Designing a helical minibinder for a Pseudomonas DUF1652 protein

The target is a Pseudomonas protein containing a DUF1652 domain, and the sequence used here may cover only part of it. Its binding site combines a strand with a helix whose surface mixes hydrophobic and charged side chains. The binder has 68 residues in three helices. All structures and binding effects described here come from computational prediction, and none has been measured.

Target sequence: MIFPAACARLQNHFAPLGFEGVLSSPTSMTARVYDPQSGENLVVITCIPCGTTLSEDDVMIIAHAIEIELEVLEFRAQRTTDSNAG

Starting binder: SRERLLRILELFAWFIEWRAESKSEEELEDYVYVFARRFGEGEERERLERIFLKILRFVLRELRRRRQ

Co-folded model of the target and the binder:
Amino acid sequence: MIFPAACARLQNHFAPLGFEGVLSSPTSMTARVYDPQSGENLVVITCIPCGTTLSEDDVMIIAHAIEIELEVLEFRAQRTTDSNAG
Amino acid sequence: SRERLLRILELFAWFIEWRAESKSEEELEDYVYVFARRFGEGEERERLERIFLKILRFVLRELRRRRQ
Repeated sequence: MIFPAACARLQNHFAPLGFEGVLSSPTSMTARVYDPQSGENLVVITCIPCGTTLSEDDVMIIAHAIEIELEVLEFRAQRTTDSNAG
Repeated sequence: SRERLLRILELFAWFIEWRAESKSEEELEDYVYVFARRFGEGEERERLERIFLKILRFVLRELRRRRQ
């Protein structure tokens, strides 16, 4: 699929959160997941390996990578809380 | 299944190779635990943690070798 179609798939995947993706080069993209109510970025990830055309597997790999980044932020916040409580 | 496990391992290796260029080993270890809890529970989670740590160390060793 072409890159705009892949971004539409990722927008659906992250709904109701906002998603914006742009090609920063022919071989990389920047992805932004944001809270549509506040406009605040939840995560911004640069230099994601990506072509101008993507397979369905490529889209799901990118979705997993972004979700992992969101989960790491939570994991680190929980670790800090546990350490302070501790 | 074995097919699902292989896909998870490939995803982790790809992810670490990509992120290792911009992140420290300590930062990358957090991804081990997050990946493991995302894809496994109980004993499977603990097994995934051990496997992902081995993959992480392998990728970091290979990146150090390439810089020589």

On the target, the strand runs from I45 to P49 and the helical part of the site from I61 to R79. The binder faces it with helices 1 and 2. Each trial makes substitutions in the reference, the best design so far, and is compared with it.

Trial 1 is L11→M/R37→Q. Binder L11, in helix 1, packs against target I61 and H64, while R37, in helix 2, only grazes target E71, E74 and F75. When the pair is introduced, the predicted complex is about as tight as before, and the reference stays. M11 keeps target H64 but not I61, Q37 makes no steady contact, and binder F39 now reaches H64. Methionine is probably a fair hydrophobic stand-in for leucine, and R37 had little contact to lose.

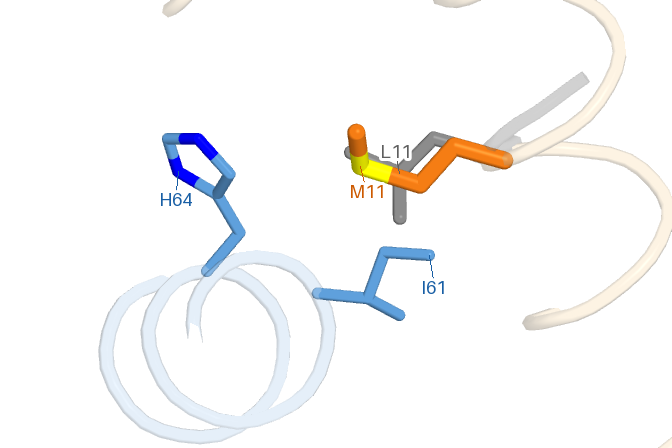
L11→M beside target I61 and H64, with the old side chain in gray, the new one in orange and target residues in blue. In every panel, a dashed line is a polar contact in that particular model; the discussion ignores those that don't recur across predictions.

Trial 2 is W18→L/V34→N. In helix 1, W18 lies against target I45, C47, I48, P49 and A65 and hydrogen bonds to the C47 backbone. In helix 2, V34 sits among target I68, E71, V72 and F75. For this variant, the predicted strength of binding shrinks greatly, and no reliable bound arrangement emerges. Leucine lacks the broad ring and NH donor of tryptophan, and asparagine brings a polar amide to a largely hydrophobic patch. Either could explain the loss.

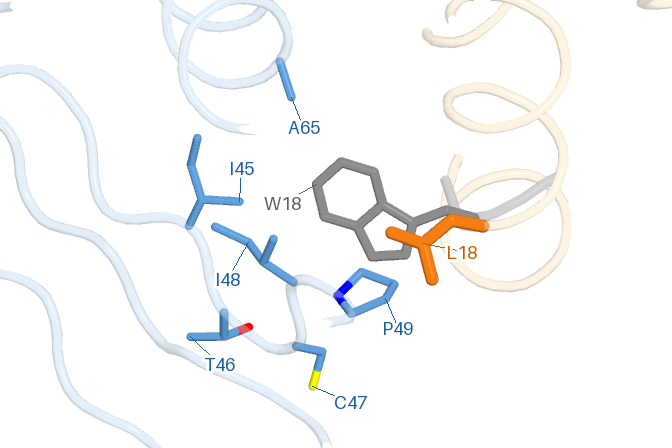
W18→L, with the variant laid onto the earlier pose, near target I45 to P49 and A65.

Trial 3 is R37→H/F39→L, both in helix 2. R37 brushes target E71, E74 and F75, and F39 has no steady partner. In this model, the pair appears to leave the binder far worse at binding. Neither new residue holds a contact, but binder R38, between them, loses its hydrogen bond to target H64 and its packing on E67. The effect may be indirect, through a shift in how this helix sits.

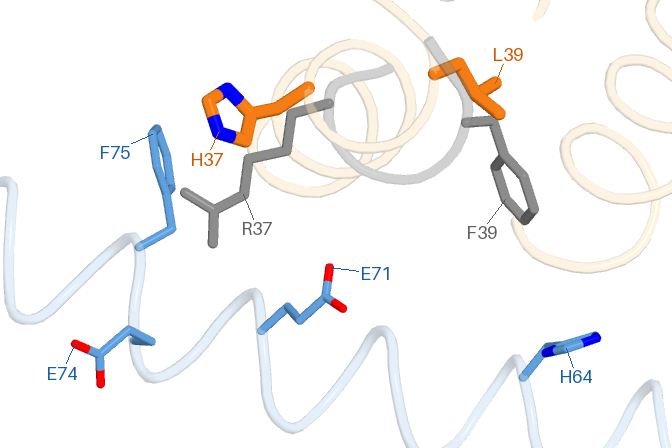
R37→H/F39→L with target H64, E71, E74 and F75.

Trial 4 is W14→I/F35→I. W14, in helix 1, spans target P49 and I61, and F35, in helix 2, rests on target I68. For predicted binding, the combination is very harmful. I35 still touches I68, but I14 has no steady contact, and binder W18 loses its hydrogen bond to the target backbone. Isoleucine is probably too short to bridge the target's strand and helix, though the change at 35 may also contribute.

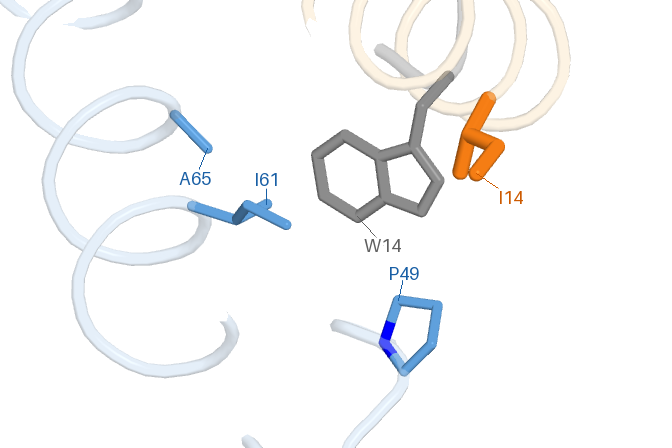
W14→I with target P49, I61 and A65.

Trial 5 is F15→H/R57→E. F15, in helix 1, packs on target A65 and I68, while R57, in helix 3, has no steady contact. The variant is expected to gain affinity, and it becomes the reference, with both substitutions carried forward. H15 keeps the packing and adds a hydrogen bond to target E69. Binder R19 now packs on E69 as well, R38 shifts its packing from I68 to H64, and F39 meets H64. A polar ring plausibly suits this border between hydrophobic surface and an acid. E57 makes no steady contact, but its share of the gain is unknown.

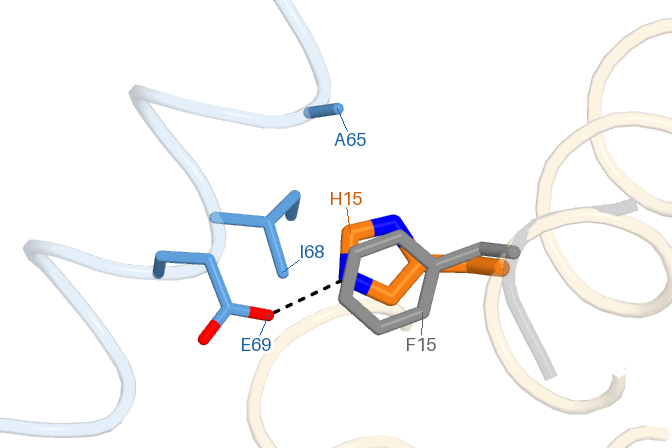
F15→H with target A65, I68 and E69.

Trial 6 is L9→I/H15→L, both in helix 1. L9 has no steady contact, and H15 packs on target A65 and I68 while bonding to E69. Once these are in the sequence, predicted affinity is much lower. L15 preserves the packing but cannot form the hydrogen bond. Other contacts shuffle, with binder L11 leaving target I61 and binder R37 pairing with target E74. Like trial 5, this suggests that position 15 benefits from a polar group, although I9 could also disturb the helix.

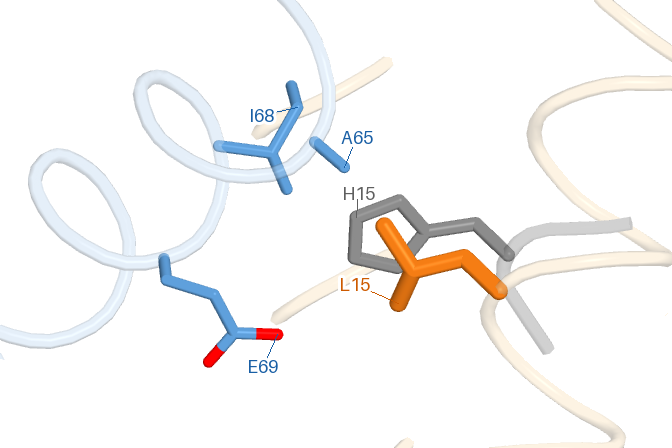
H15→L with target A65, I68 and E69.

Trial 7 is R19→L/F35→L. R19, in helix 1, packs against target E69 and forms a salt bridge with it, and F35 now touches target H64 and I68. When the pair is introduced, the modelled complex is far weaker, with no dependable placement of the binder. Leucine cannot balance the charge of E69, and at 35 it offers less surface than a ring. Both may matter.

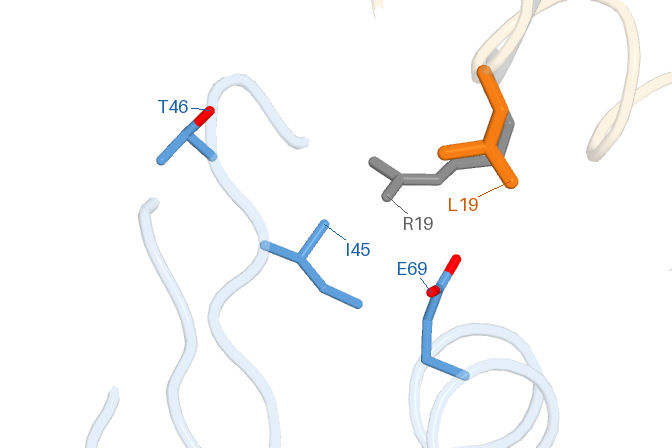
R19→L with target I45, T46 and E69.

Trial 8 is W18→D/F39→D. W18 covers the target strand and bonds to the C47 backbone, while F39 leans on target H64. For this variant, computed binding strength falls steeply, and the binder finds no convincing position. Two large aromatic groups become small acids, which are costly to bury and poor helix formers, so both interface and fold may suffer.

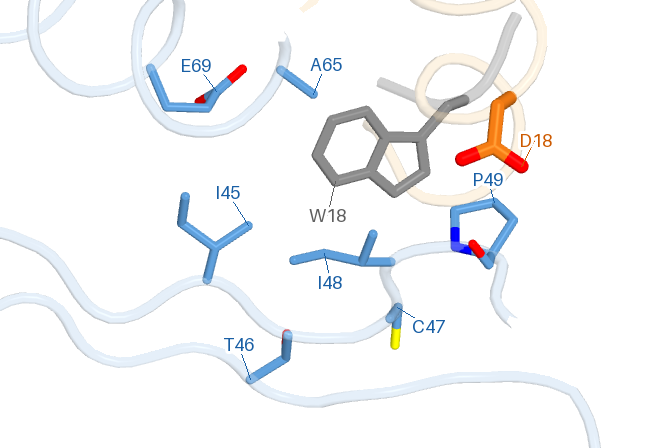
W18→D, with the variant laid onto the earlier pose, near target I45 to P49, A65 and E69.

Trial 9 is E27→Y/F35→L. E27, early in helix 2, makes a backbone hydrogen bond with target R76, and F35 packs on target H64 and I68. In this model, the binder appears much worse at binding. Y27 packs on target V72 and R76, but L35 hardly reaches I68. Binder W14, R19 and V34 also lose their packing on target P49, E69 and I68, respectively. New contact at the edge seems not to repay a loosened center.

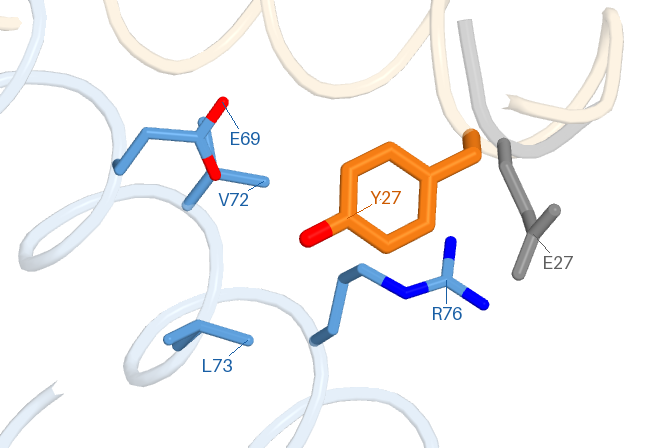
E27→Y with target E69, V72, L73 and R76.

Trial 10 is D30→A/Y31→D, in helix 2. D30 packs on target F75 and forms salt bridges with R76 and R79. Y31 lies over target I68, E69 and V72 and hydrogen bonds to E69. For predicted binding, the pair is severely harmful, and no trustworthy complex is obtained. The likely reason is that alanine abandons the arginines, while aspartate removes a ring and sets a negative charge near E69.

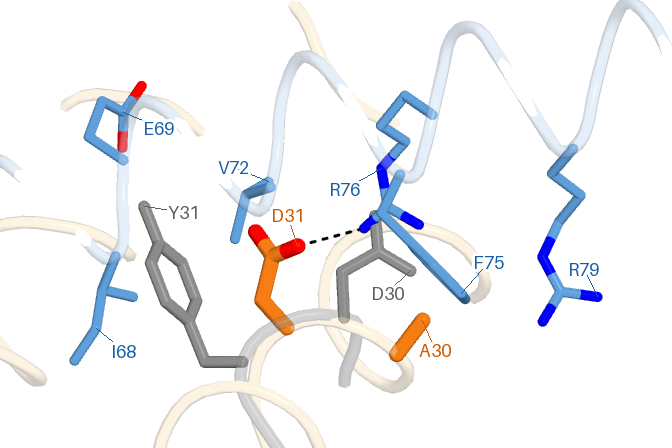
D30→A/Y31→D with target I68, E69, V72, F75, R76 and R79.

Trial 11 is L11→F/E17→R, both in helix 1. In the current reference, L11 touches target I61, and E17 has no steady partner. The variant is predicted to gain affinity, and it becomes the reference, keeping both substitutions. F11 packs on target H64 and I68. Binder R38 returns to I68, and both it and F39 give up packing on H64. The ring may fill this space better than leucine or methionine, neither of which packs on I68. R17 makes no steady contact, though its charge could help near an acidic target.

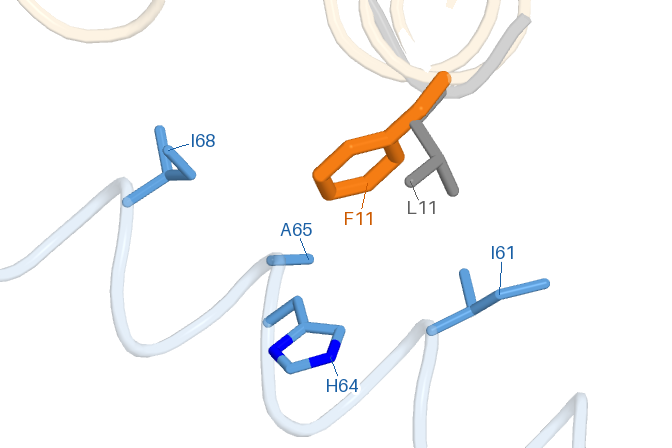
L11→F with target I61, H64, A65 and I68.

Trial 12 is A36→G/K54→P, in helices 2 and 3. Neither original residue has steady contact with the target. Once these are in the sequence, expected affinity is far lower, and the binding arrangement becomes uncertain. Glycine makes a helix more flexible and proline interrupts its backbone hydrogen bonds, so damage to the binder's fold is the likely cause.

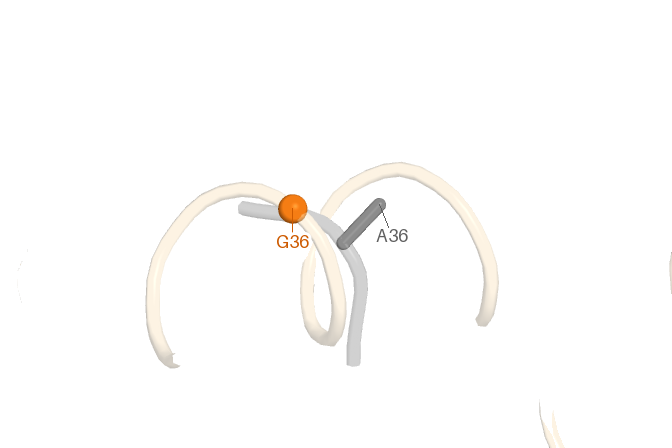
A36→G, with no target residue close enough to be drawn.

Trial 13 is A36→G/L63→K. Like A36, L63 in helix 3 has no steady target partner. When the pair is introduced, the predicted complex is much weaker and again has no reliable geometry. Interface contacts do not explain this. Glycine may loosen helix 2, or lysine may disrupt packing within the binder.

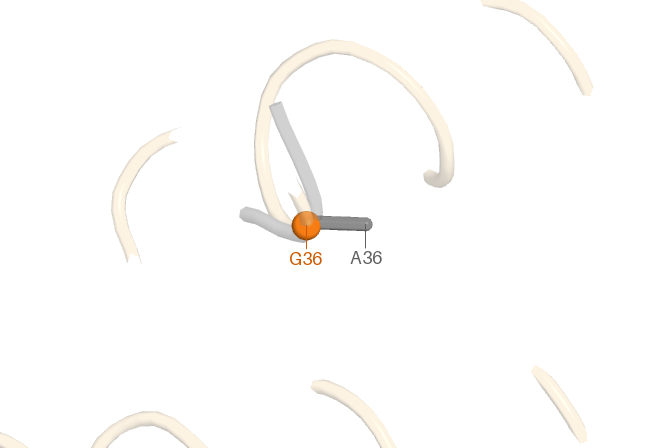
A36→G in this variant, again too far from the target for any of its residues to appear.

Trial 14 is W18→M/E27→Y. W18 packs along the target strand and bonds to its backbone, while E27 now only skims target R76. For this variant, modelled binding strength drops sharply. M18 barely meets target T46 and C47, and binder W14 loses target I61. Y27 packs on target V72 and R76, and binder E26 pairs with target R79. Methionine, like leucine and aspartate, probably cannot replace a flat ring that also donates a hydrogen bond.

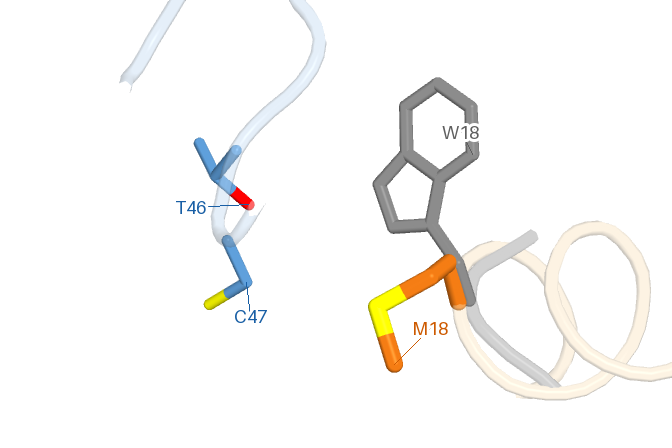
W18→M, with the old binder laid onto the new pose, near target T46 and C47.

Trial 15 is W14→Y/R38→N. W14 packs on target P49 and I61. R38, in helix 2, forms salt bridges with target E67 and E71, hydrogen bonds to H64 and packs on I68. In this model, the pair appears to leave the binder far worse at binding. Y14 only grazes P49, and N38 manages just a hydrogen bond to E71, which binder R37 now pairs with. Tyrosine seems too narrow to cover the patch, and asparagine lacks the reach and charge of arginine.

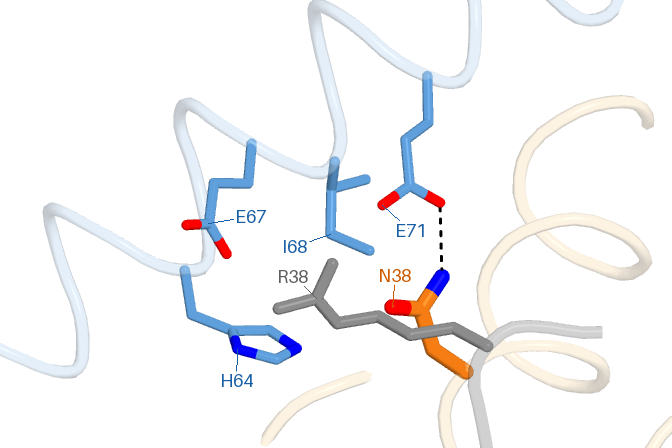
R38→N with target H64, E67, I68 and E71.

Trial 16 is E27→K/R38→M. E27 lightly touches target R76, and R38 engages target H64, E67, I68 and E71. For predicted binding, the combination is very harmful. M38 retains only the packing on I68, although binder R37 again picks up E71. K27 packs on R76 and makes a backbone hydrogen bond with it, but brings like charges together. That repulsion and the lost salt bridges are both plausible causes.

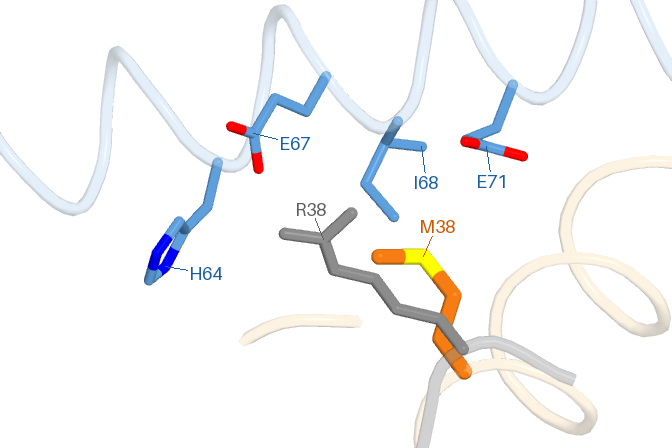
R38→M with target H64, E67, I68 and E71.

Trial 17 is E27→D/F35→W. E27 skims target R76, and F35 packs on target I68. The variant is expected to lose a great deal of affinity. D27 and W35 keep much the same contacts, and binder R7 gains a salt bridge with target D57. However, binder F11 moves from target H64 to I61, H15 adds packing on target E69, and W18 loses its bond to the C47 backbone. The bulkier ring may displace helix 1, though the contacts do not settle the cause.

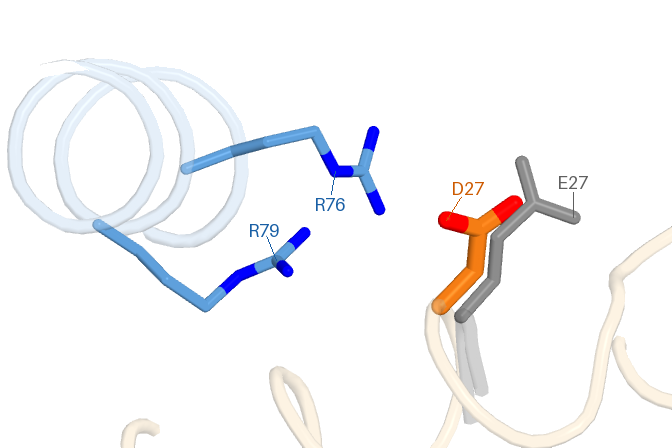
E27→D with target R76 and R79.

The best design overall comes from trial 11 and carries L11→F/F15→H/E17→R/R57→E. It is predicted to bind far better than the start, with a confidently modelled interface.

Final binder: SRERLLRILEFFAWHIRWRAESKSEEELEDYVYVFARRFGEGEERERLERIFLKILEFVLRELRRRRQ

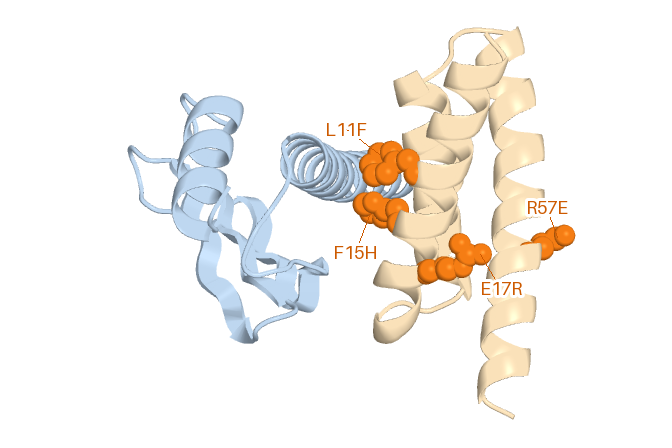
The final complex, with the target in pale blue, the binder in pale orange and side chains that differ from the start as orange spheres.

Because substitutions come in pairs, the preference at any single position remains an inference. On binder helix 1, the predictions favor phenylalanine at 11 against target H64 and I68, tryptophan at 14 across P49 and I61, and tryptophan at 18 to cover the strand and bond to the C47 backbone. Target E69 appears to want polar partners, supplied by binder H15, R19 and Y31.

On helix 2, they favor keeping Y31, V34 and F35 over the hydrophobic surface around target I68, V72 and F75. Opposite charges flank this patch, with binder D30 meeting target R76 and R79, and binder R38 meeting target E67 and E71. The predictions argue against shrinking the tryptophans, resizing F35, removing these charges, or placing glycine or proline within the helices, even away from the target.